Editing a minibinder against a phage tail protein

The binder, an 89-residue miniprotein, covers a surface made of strands and neighboring loops on a phage tail protein from Gammaproteobacteria. Charged and polar side chains lie there among small nonpolar patches.

Target sequence: MTRGTDLTADIKANLELINPAAGYYTDLKGVFELRAAKDNQPMPFALLAWQDDATEKRGLRDAQRLRSYAVQGVFPSEAALADLEKFHFDVLRALGYGARVFGRPINAVIVGDSAEIEPAIDGSTKTTITITLEARYTEAYA

Starting binder sequence: GIVDIYENGKFLKKEFFKKIIKELEKFGLTEEDKKNLTIKILESSLIEDEDDDYYRVKLEATSKNVKIEAVVWIDEDGEVNIDPLDIKR

Backbone model:
Amino acid sequence: MTRGTDLTADIKANLELINPAAGYYTDLKGVFELRAAKDNQPMPFALLAWQDDATEKRGLRDAQRLRSYAVQGVFPSEAALADLEKFHFDVLRALGYGARVFGRPINAVIVGDSAEIEPAIDGSTKTTITITLEARYTEAYA
Amino acid sequence: GIVDIYENGKFLKKEFFKKIIKELEKFGLTEEDKKNLTIKILESSLIEDEDDDYYRVKLEATSKNVKIEAVVWIDEDGEVNIDPLDIKR
């Protein structure tokens, strides 16, 4: 197992805790890597991927890396703005650095975040919010 | 315990200790965790890279209820970045 793959797995596991019984607002129906959700997947659900991973500092047998994760929440086209805002809050809280009561520690530092809403357009049955998280971590190659 | 590290004319001075503790707080240290926090230096080296030189310090921070393994990267400007490797409660 690489530290990068462990990081992705831990991020996914923390997102999978997003539900009202665990003290979150969003009743998240599933978390899927890349675009691996089924056509009939109940909404809201989240897609997890990273878009970029680059070296920050290079050691002899390791490197500090900056990885840009994308967490895309997929909602019905009629979803209220407040529902998307609550999901945004839930994701940031679930992936909060090292201090969360309900999540597992992740072996990275979240050094930046941003979000963009893509509202439903003509003919679309969904509205999405994409939360980008910049995770800094150290990978070992030897 | 506080550990001073000396390496090749650049070393971890007491001035970096406060920065290290502040960065470790990002990993969810409680006030109780900080009371008896012990830091053990596992590895230290000066990394000479094409564009930049920096210190790399692998450490283990231990308290009653938490154990953190981390890598500290310190650049020429004295900026301290700590990346966790493992956090156990």

The covered surface includes target K57 through Q64, P105 through V109, R136 through T138, and R3. All structures and binding outcomes here are computed predictions, with no affinity measurements behind them. Every edit is made in the binder, and each candidate is built from and compared with the best design so far, initially the starting sequence.

1. What does F27→Y do in the binder's second helix, where the phenylalanine rests against target V109? Result: The edit is predicted to be harmful and is dropped. The model cannot place the candidate reliably. Tyrosine adds only a hydroxyl, which may be poorly accommodated beside a nonpolar valine.

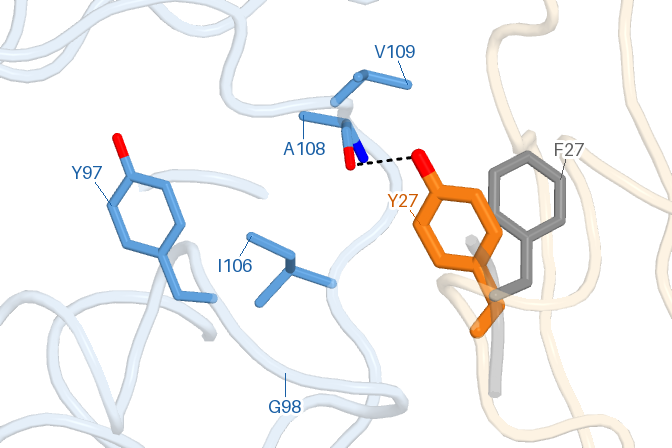
F27→Y is shown near target I106, A108 and V109, with the old side chain gray, the new one orange and target residues blue. Only one of the repeated predictions is pictured each time, with dashes for its possible hydrogen bonds; the description keeps to bonds found in a majority of the models.

2. How does Y54→H fare in the second strand, where the tyrosine lies against target K57 and hydrogen-bonds to the backbone of target R58? Result: The modelled interface improves, and H54 is carried forward. Histidine keeps both interactions, while binder D52 gains a salt bridge with K57. The smaller ring may leave room for that charge pair to form.

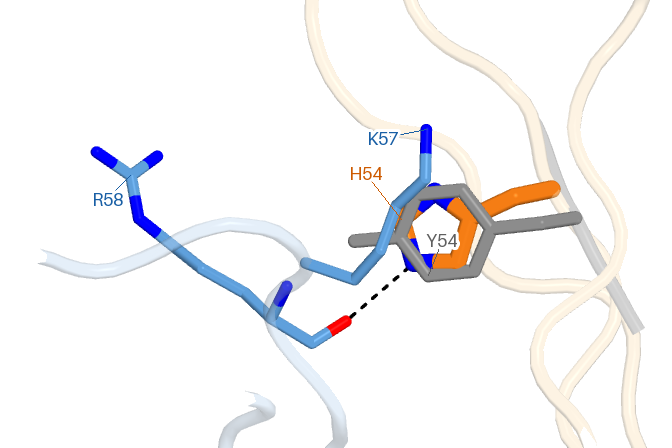
Y54→H is shown with target K57 and R58.

3. What follows from I82→K/L85→F in the fourth strand? The backbone of I82 hydrogen-bonds to target R136; L85 makes backbone hydrogen bonds to target R3 and N107 and contacts R3 and T138. Result: By the model, this candidate is far less likely to bind, and it is discarded. No dependable binding arrangement emerges. Added positive charge near R136 or a bulky ring near R3 could be responsible, but the pair cannot be separated.

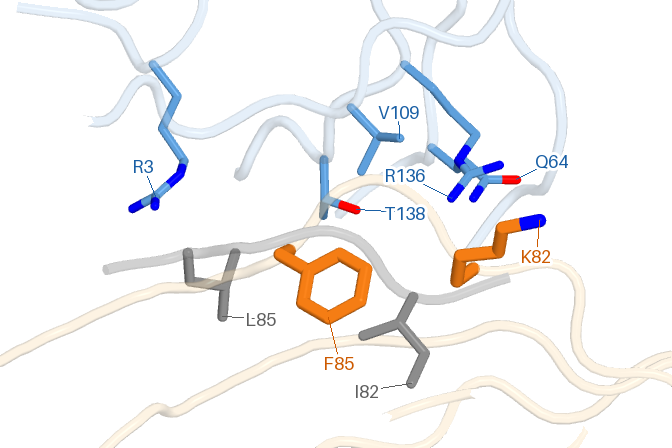
I82→K/L85→F is laid onto the earlier design's pose near target R3, R136 and T138.

4. What about H54→A/P84→I? H54 engages target K57 and the R58 backbone, while P84, in the fourth strand, sits against target N107 and A108. Result: The predicted effect is strongly negative, so neither edit stays. The binder's position becomes uncertain. Alanine cannot make a side-chain hydrogen bond, and isoleucine lacks proline's backbone constraint; either loss might matter.

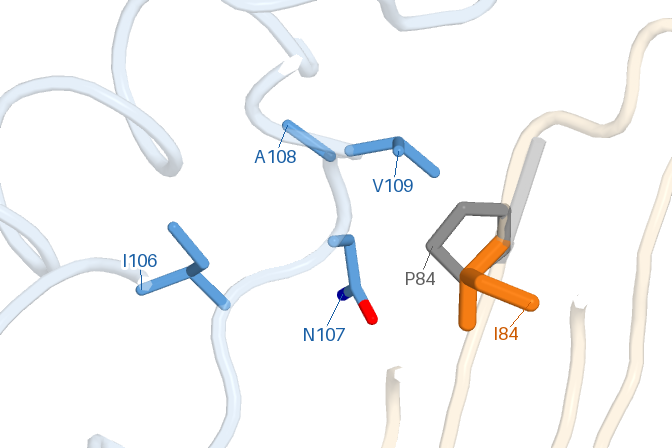
P84→I is laid onto the earlier design's pose beside target N107 and A108.

5. How does the complex respond to D75→E/D83→N? D75, in the third strand, only grazes target K57. D83, in the fourth, hydrogen-bonds to target Q64 and T138, contacts Y137 and forms a salt bridge with R136. Result: The pair is predicted to destabilize the complex greatly and is rejected. There is no trustworthy pose to inspect. Removing the charge opposite R136 is a plausible cause, though this candidate does not isolate it.

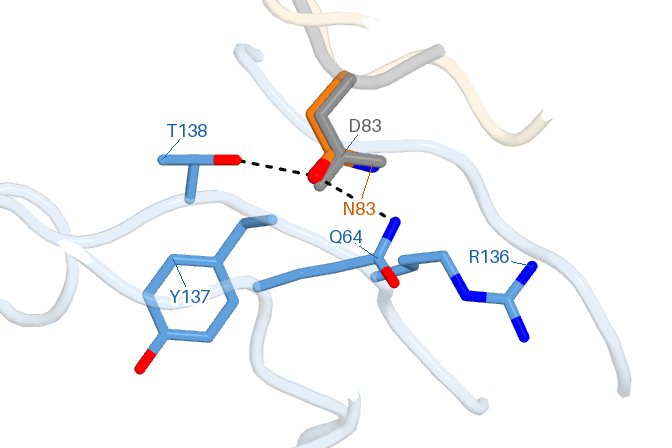
D83→N is shown with target Q64, R136, Y137 and T138.

6. What is the effect of W73→H in the third strand? The tryptophan spreads across target K57, R58, G59, D62, A63 and Q64 and hydrogen-bonds to T138. Result: The modelled interface deteriorates sharply, and W73 stays. The model finds no convincing way to dock the candidate. Histidine can also hydrogen-bond, but its smaller ring probably cannot cover the same surface.

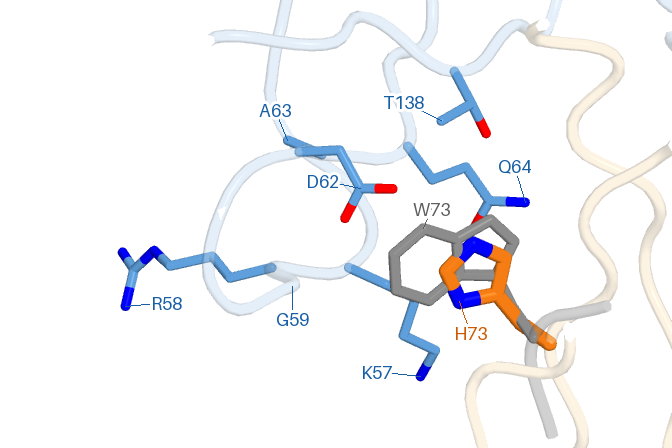
W73→H is laid onto the earlier design's pose among target K57, G59, D62, Q64 and T138.

7. Where does I47→V/N81→H lead? I47, in the first strand, leans on target G59, and N81, in the fourth, on target R136. Result: Binding becomes much less likely, by the model, and both edits are dropped. The placement is too uncertain to give contacts. Valine may fall short of G59, or histidine may crowd R136.

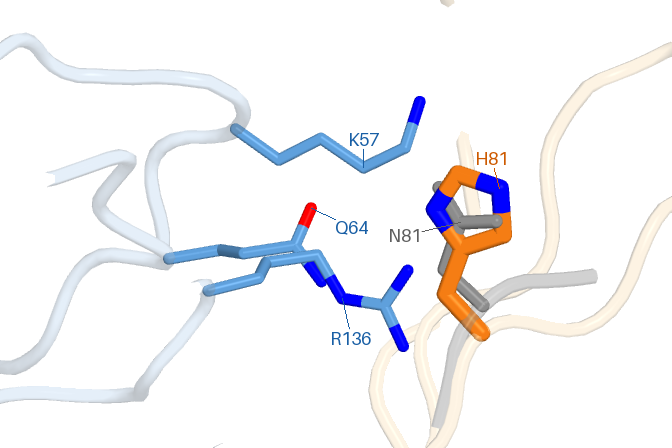
N81→H is shown with target K57, Q64 and R136.

8. What happens with I47→T alone, at that same contact with target G59? Result: The predicted effect is negative, so isoleucine remains. Threonine only brushes target R58 and G59. Glycine has no side chain to reach out with, so the binder probably has to supply the nonpolar bulk here.

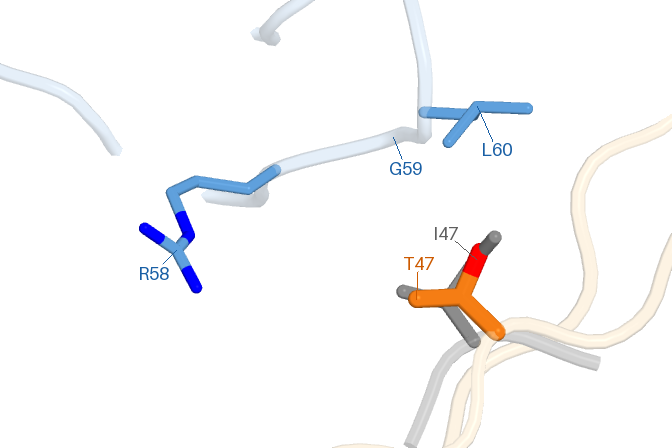
I47→T is shown with target R58, G59 and L60.

9. How does I82→V fare, at the residue whose backbone hydrogen-bonds to target R136? Result: This edit is predicted to be helpful and joins the best design so far. V82 keeps the hydrogen bond, and binder D83 loses its close packing with R136 but retains the salt bridge. Valine suits strands well, though the contacts do not explain the gain.

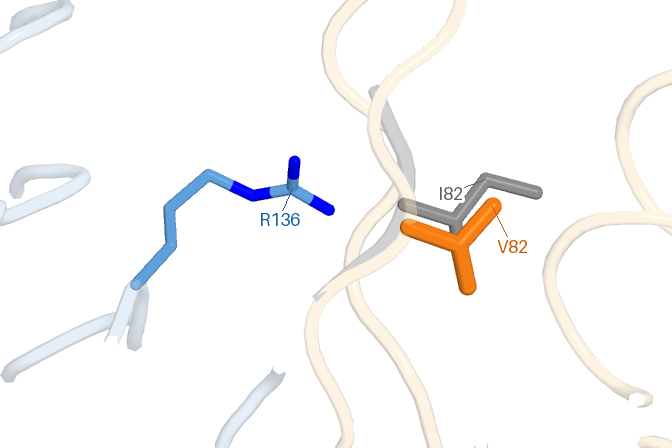
I82→V is shown with target R136.

10. What does R56→Y do in the second strand, where the arginine lies against target D62 and forms a salt bridge with it? Result: The edit is predicted to destabilize the complex and is not kept. Tyrosine touches target G59, L60 and D62 and hydrogen-bonds to D62, while binder E43 gains a salt bridge with target R61. These additions apparently do not make up for the lost charge pairing at D62.

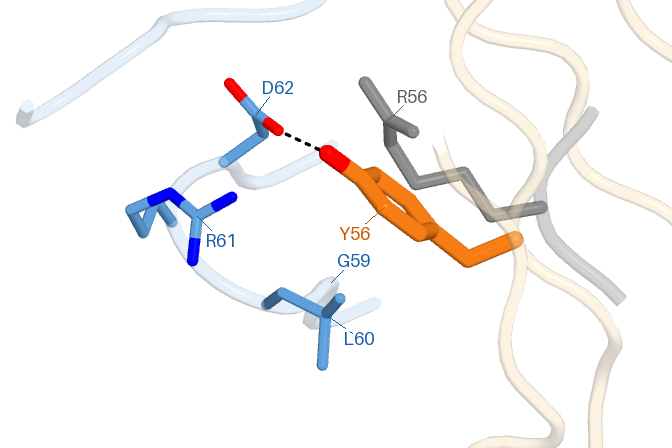
R56→Y is shown with target G59, L60, R61 and D62.

11. What comes of D83→L, given the aspartate's hydrogen bonds to target Q64 and T138 and its salt bridge with R136? Result: The edit is predicted to be very harmful, and D83 stays. No reliable complex is modelled. Leucine is roughly similar in shape but offers neither charge nor hydrogen-bonding groups, which this polar site appears to need.

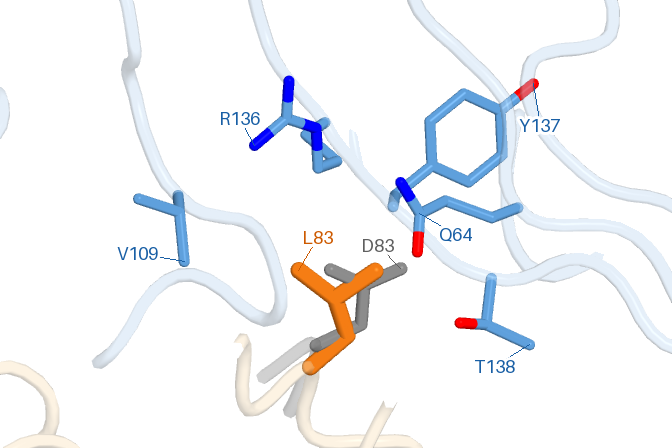
D83→L is shown with target Q64, R136, Y137 and T138.

12. How does D86→P play out in the fourth strand, where the aspartate makes only glancing contact with target N107? Result: The modelled interface deteriorates, and the edit is dropped. Proline settles against N107, but neighboring binder L85 loses its backbone hydrogen bonds to target R3 and N107, along with its packing against R3. The rigid ring probably pulls the adjacent backbone out of alignment.

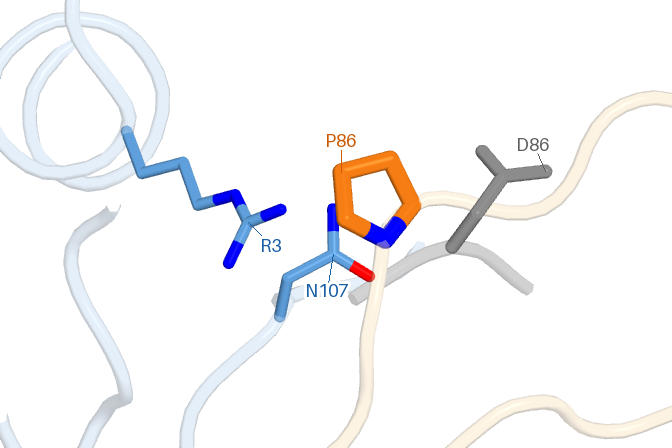
D86→P is shown with target R3 and N107.

13. What about D83→K/P84→H? D83 bonds with target Q64, R136 and T138, and P84 rests on target N107 and A108. Result: The predicted effect is severely negative, and neither edit is retained. The model cannot settle on a binding position. Lysine would put a positive charge beside R136, a likely source of repulsion, although replacing the proline may also contribute.

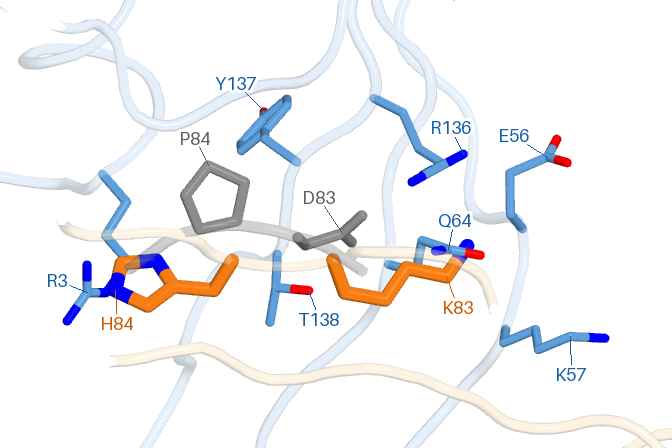
D83→K/P84→H is laid onto the earlier design's pose near target Q64, R136, Y137 and T138.

14. What does I47→H make of the isoleucine's contact with target G59? Result: The candidate is less likely to bind, by the model, and is set aside. Histidine reaches both target G59 and L60, so lack of reach is not the explanation. Taken with threonine, this suggests a preference for a nonpolar side chain.

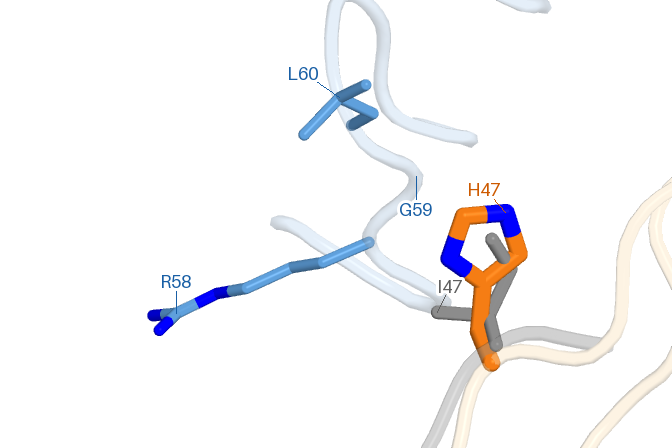
I47→H is shown with target R58, G59 and L60.

15. How does D83→I fare where the aspartate bonds with target Q64, R136 and T138? Result: It is predicted to destabilize the complex substantially and is rejected. As with leucine, the binder has no credible placement. Isoleucine's suitability for strands apparently cannot compensate for leaving these polar groups without a partner.

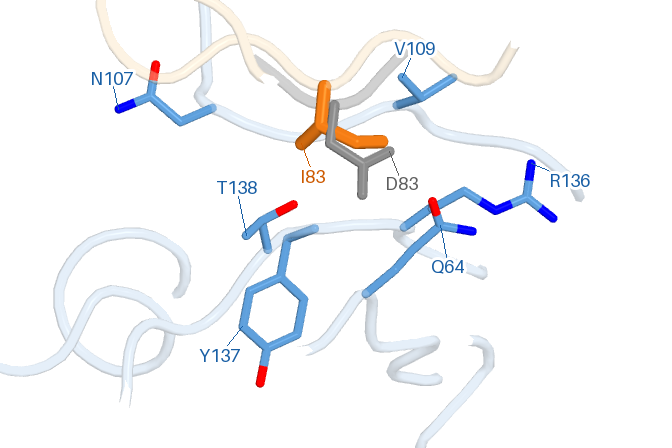
D83→I is shown with target Q64, R136, Y137 and T138.

16. What follows from I47→Q/D49→Y? I47 contacts target G59, and D49, in a binder loop, just skims target R58. Result: Together they are predicted to be harmful, so both are dropped. Q47 still touches G59 and hydrogen-bonds to the backbone of target L60. Y49 lies against R58 and hydrogen-bonds to the R58 and G59 backbone, but binder D52 loses its salt bridge with target K57. That loss, or the polar residue at 47, may outweigh the new bonds.

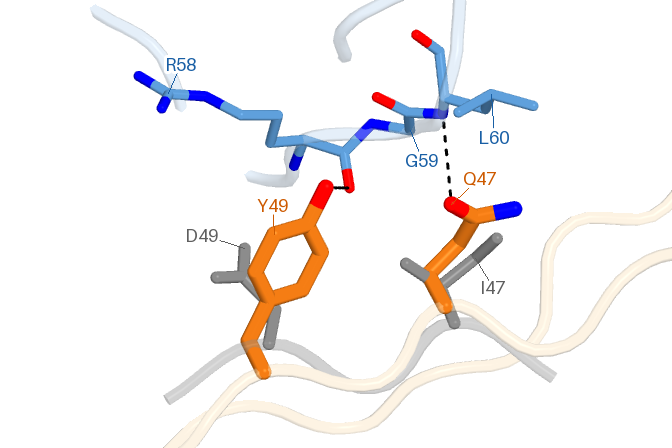
I47→Q/D49→Y is shown with target R58, G59 and L60.

17. What does D83→N do by itself, at the aspartate that hydrogen-bonds to target Q64 and T138 and pairs with R136? Result: The modelled interface deteriorates greatly, and aspartate stays. Asparagine preserves the hydrogen bonds to Q64 and T138, but the salt bridge disappears, as does binder V82's backbone hydrogen bond to R136. Since the shape hardly changes, the negative charge seems to be what matters, consistent with every other replacement here.

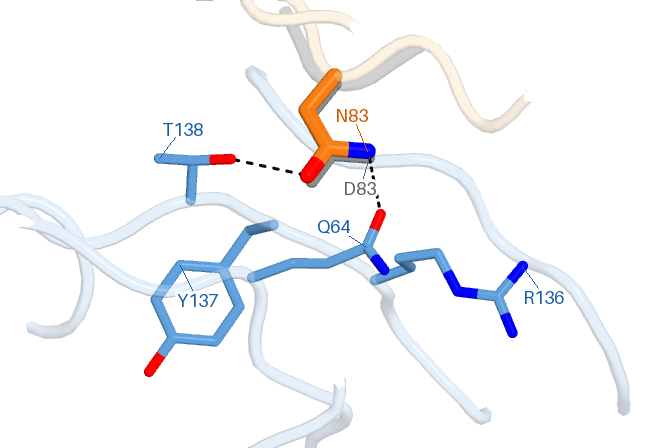
D83→N is shown with target Q64, R136, Y137 and T138.

18. How does H54→Y/D83→I fare? H54 engages target K57 and the R58 backbone, and D83 bonds with target Q64, R136 and T138. Result: By the model, binding is far less likely, and the pair is discarded. The pose is again unreliable. D83→I alone already carries a large predicted penalty, so little can be learned about the return to tyrosine.

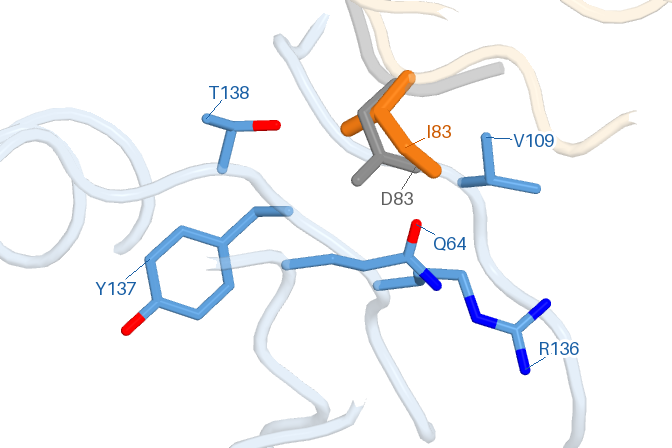
D83→I is shown near target Q64, V109, R136 and T138.

19. What is the effect of K26→Q/N81→S? K26, in the second helix, lightly touches target V109, while N81 lies against target R136 and hydrogen-bonds to it. Result: The pair is predicted to stabilize the complex and is kept. Q26 makes a backbone hydrogen bond to target R100. S81 still contacts R136 but hydrogen-bonds to target Q64 instead, and binder L85 loses contact with target T138. Less positive charge near R100 or a better fit for serine might help; neither edit can be credited alone.

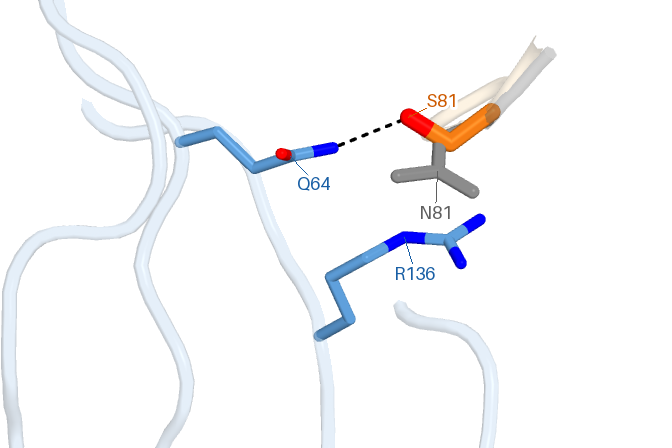
N81→S is shown with target Q64 and R136.

The best design overall carries K26→Q/Y54→H/N81→S/I82→V. By the model, it is far more likely to bind than the starting design, and its interface is predicted with confidence.

Final binder sequence: GIVDIYENGKFLKKEFFKKIIKELEQFGLTEEDKKNLTIKILESSLIEDEDDDHYRVKLEATSKNVKIEAVVWIDEDGEVSVDPLDIKR

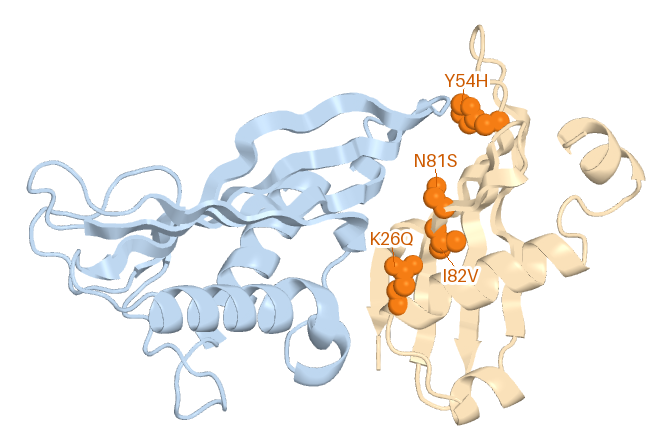
The whole final complex is shown with the target pale blue, the binder pale orange and side chains that differ from the start as orange spheres.

What does this target want from a binder? Above all, the predictions favor aspartate at binder position 83, pairing with target R136 and hydrogen-bonding to Q64 and T138, and a broad tryptophan at 73 across the target's K57 to Q64 stretch. They also favor complementary charges, with binder R56 opposite target D62 and binder D52 opposite target K57, alongside histidine at 54. Nonpolar side chains are preferred at 47, isoleucine against target G59, and at 27, phenylalanine against target V109.

Along the fourth strand, the model favors valine at 82 and a backbone that preserves the hydrogen bonds from positions 82 and 85. Binder Q26 and S81 are supported only as a pair, and the case for keeping P84 and L85 rests on their contacts and on combined edits.

The predictions argue against a neutral or positive residue at 83, a smaller ring at 73, polar replacements at 27 or 47, tyrosine at 56 and proline at 86. Extra contacts are not enough in these models when they come at the cost of a well-placed salt bridge or backbone hydrogen bond.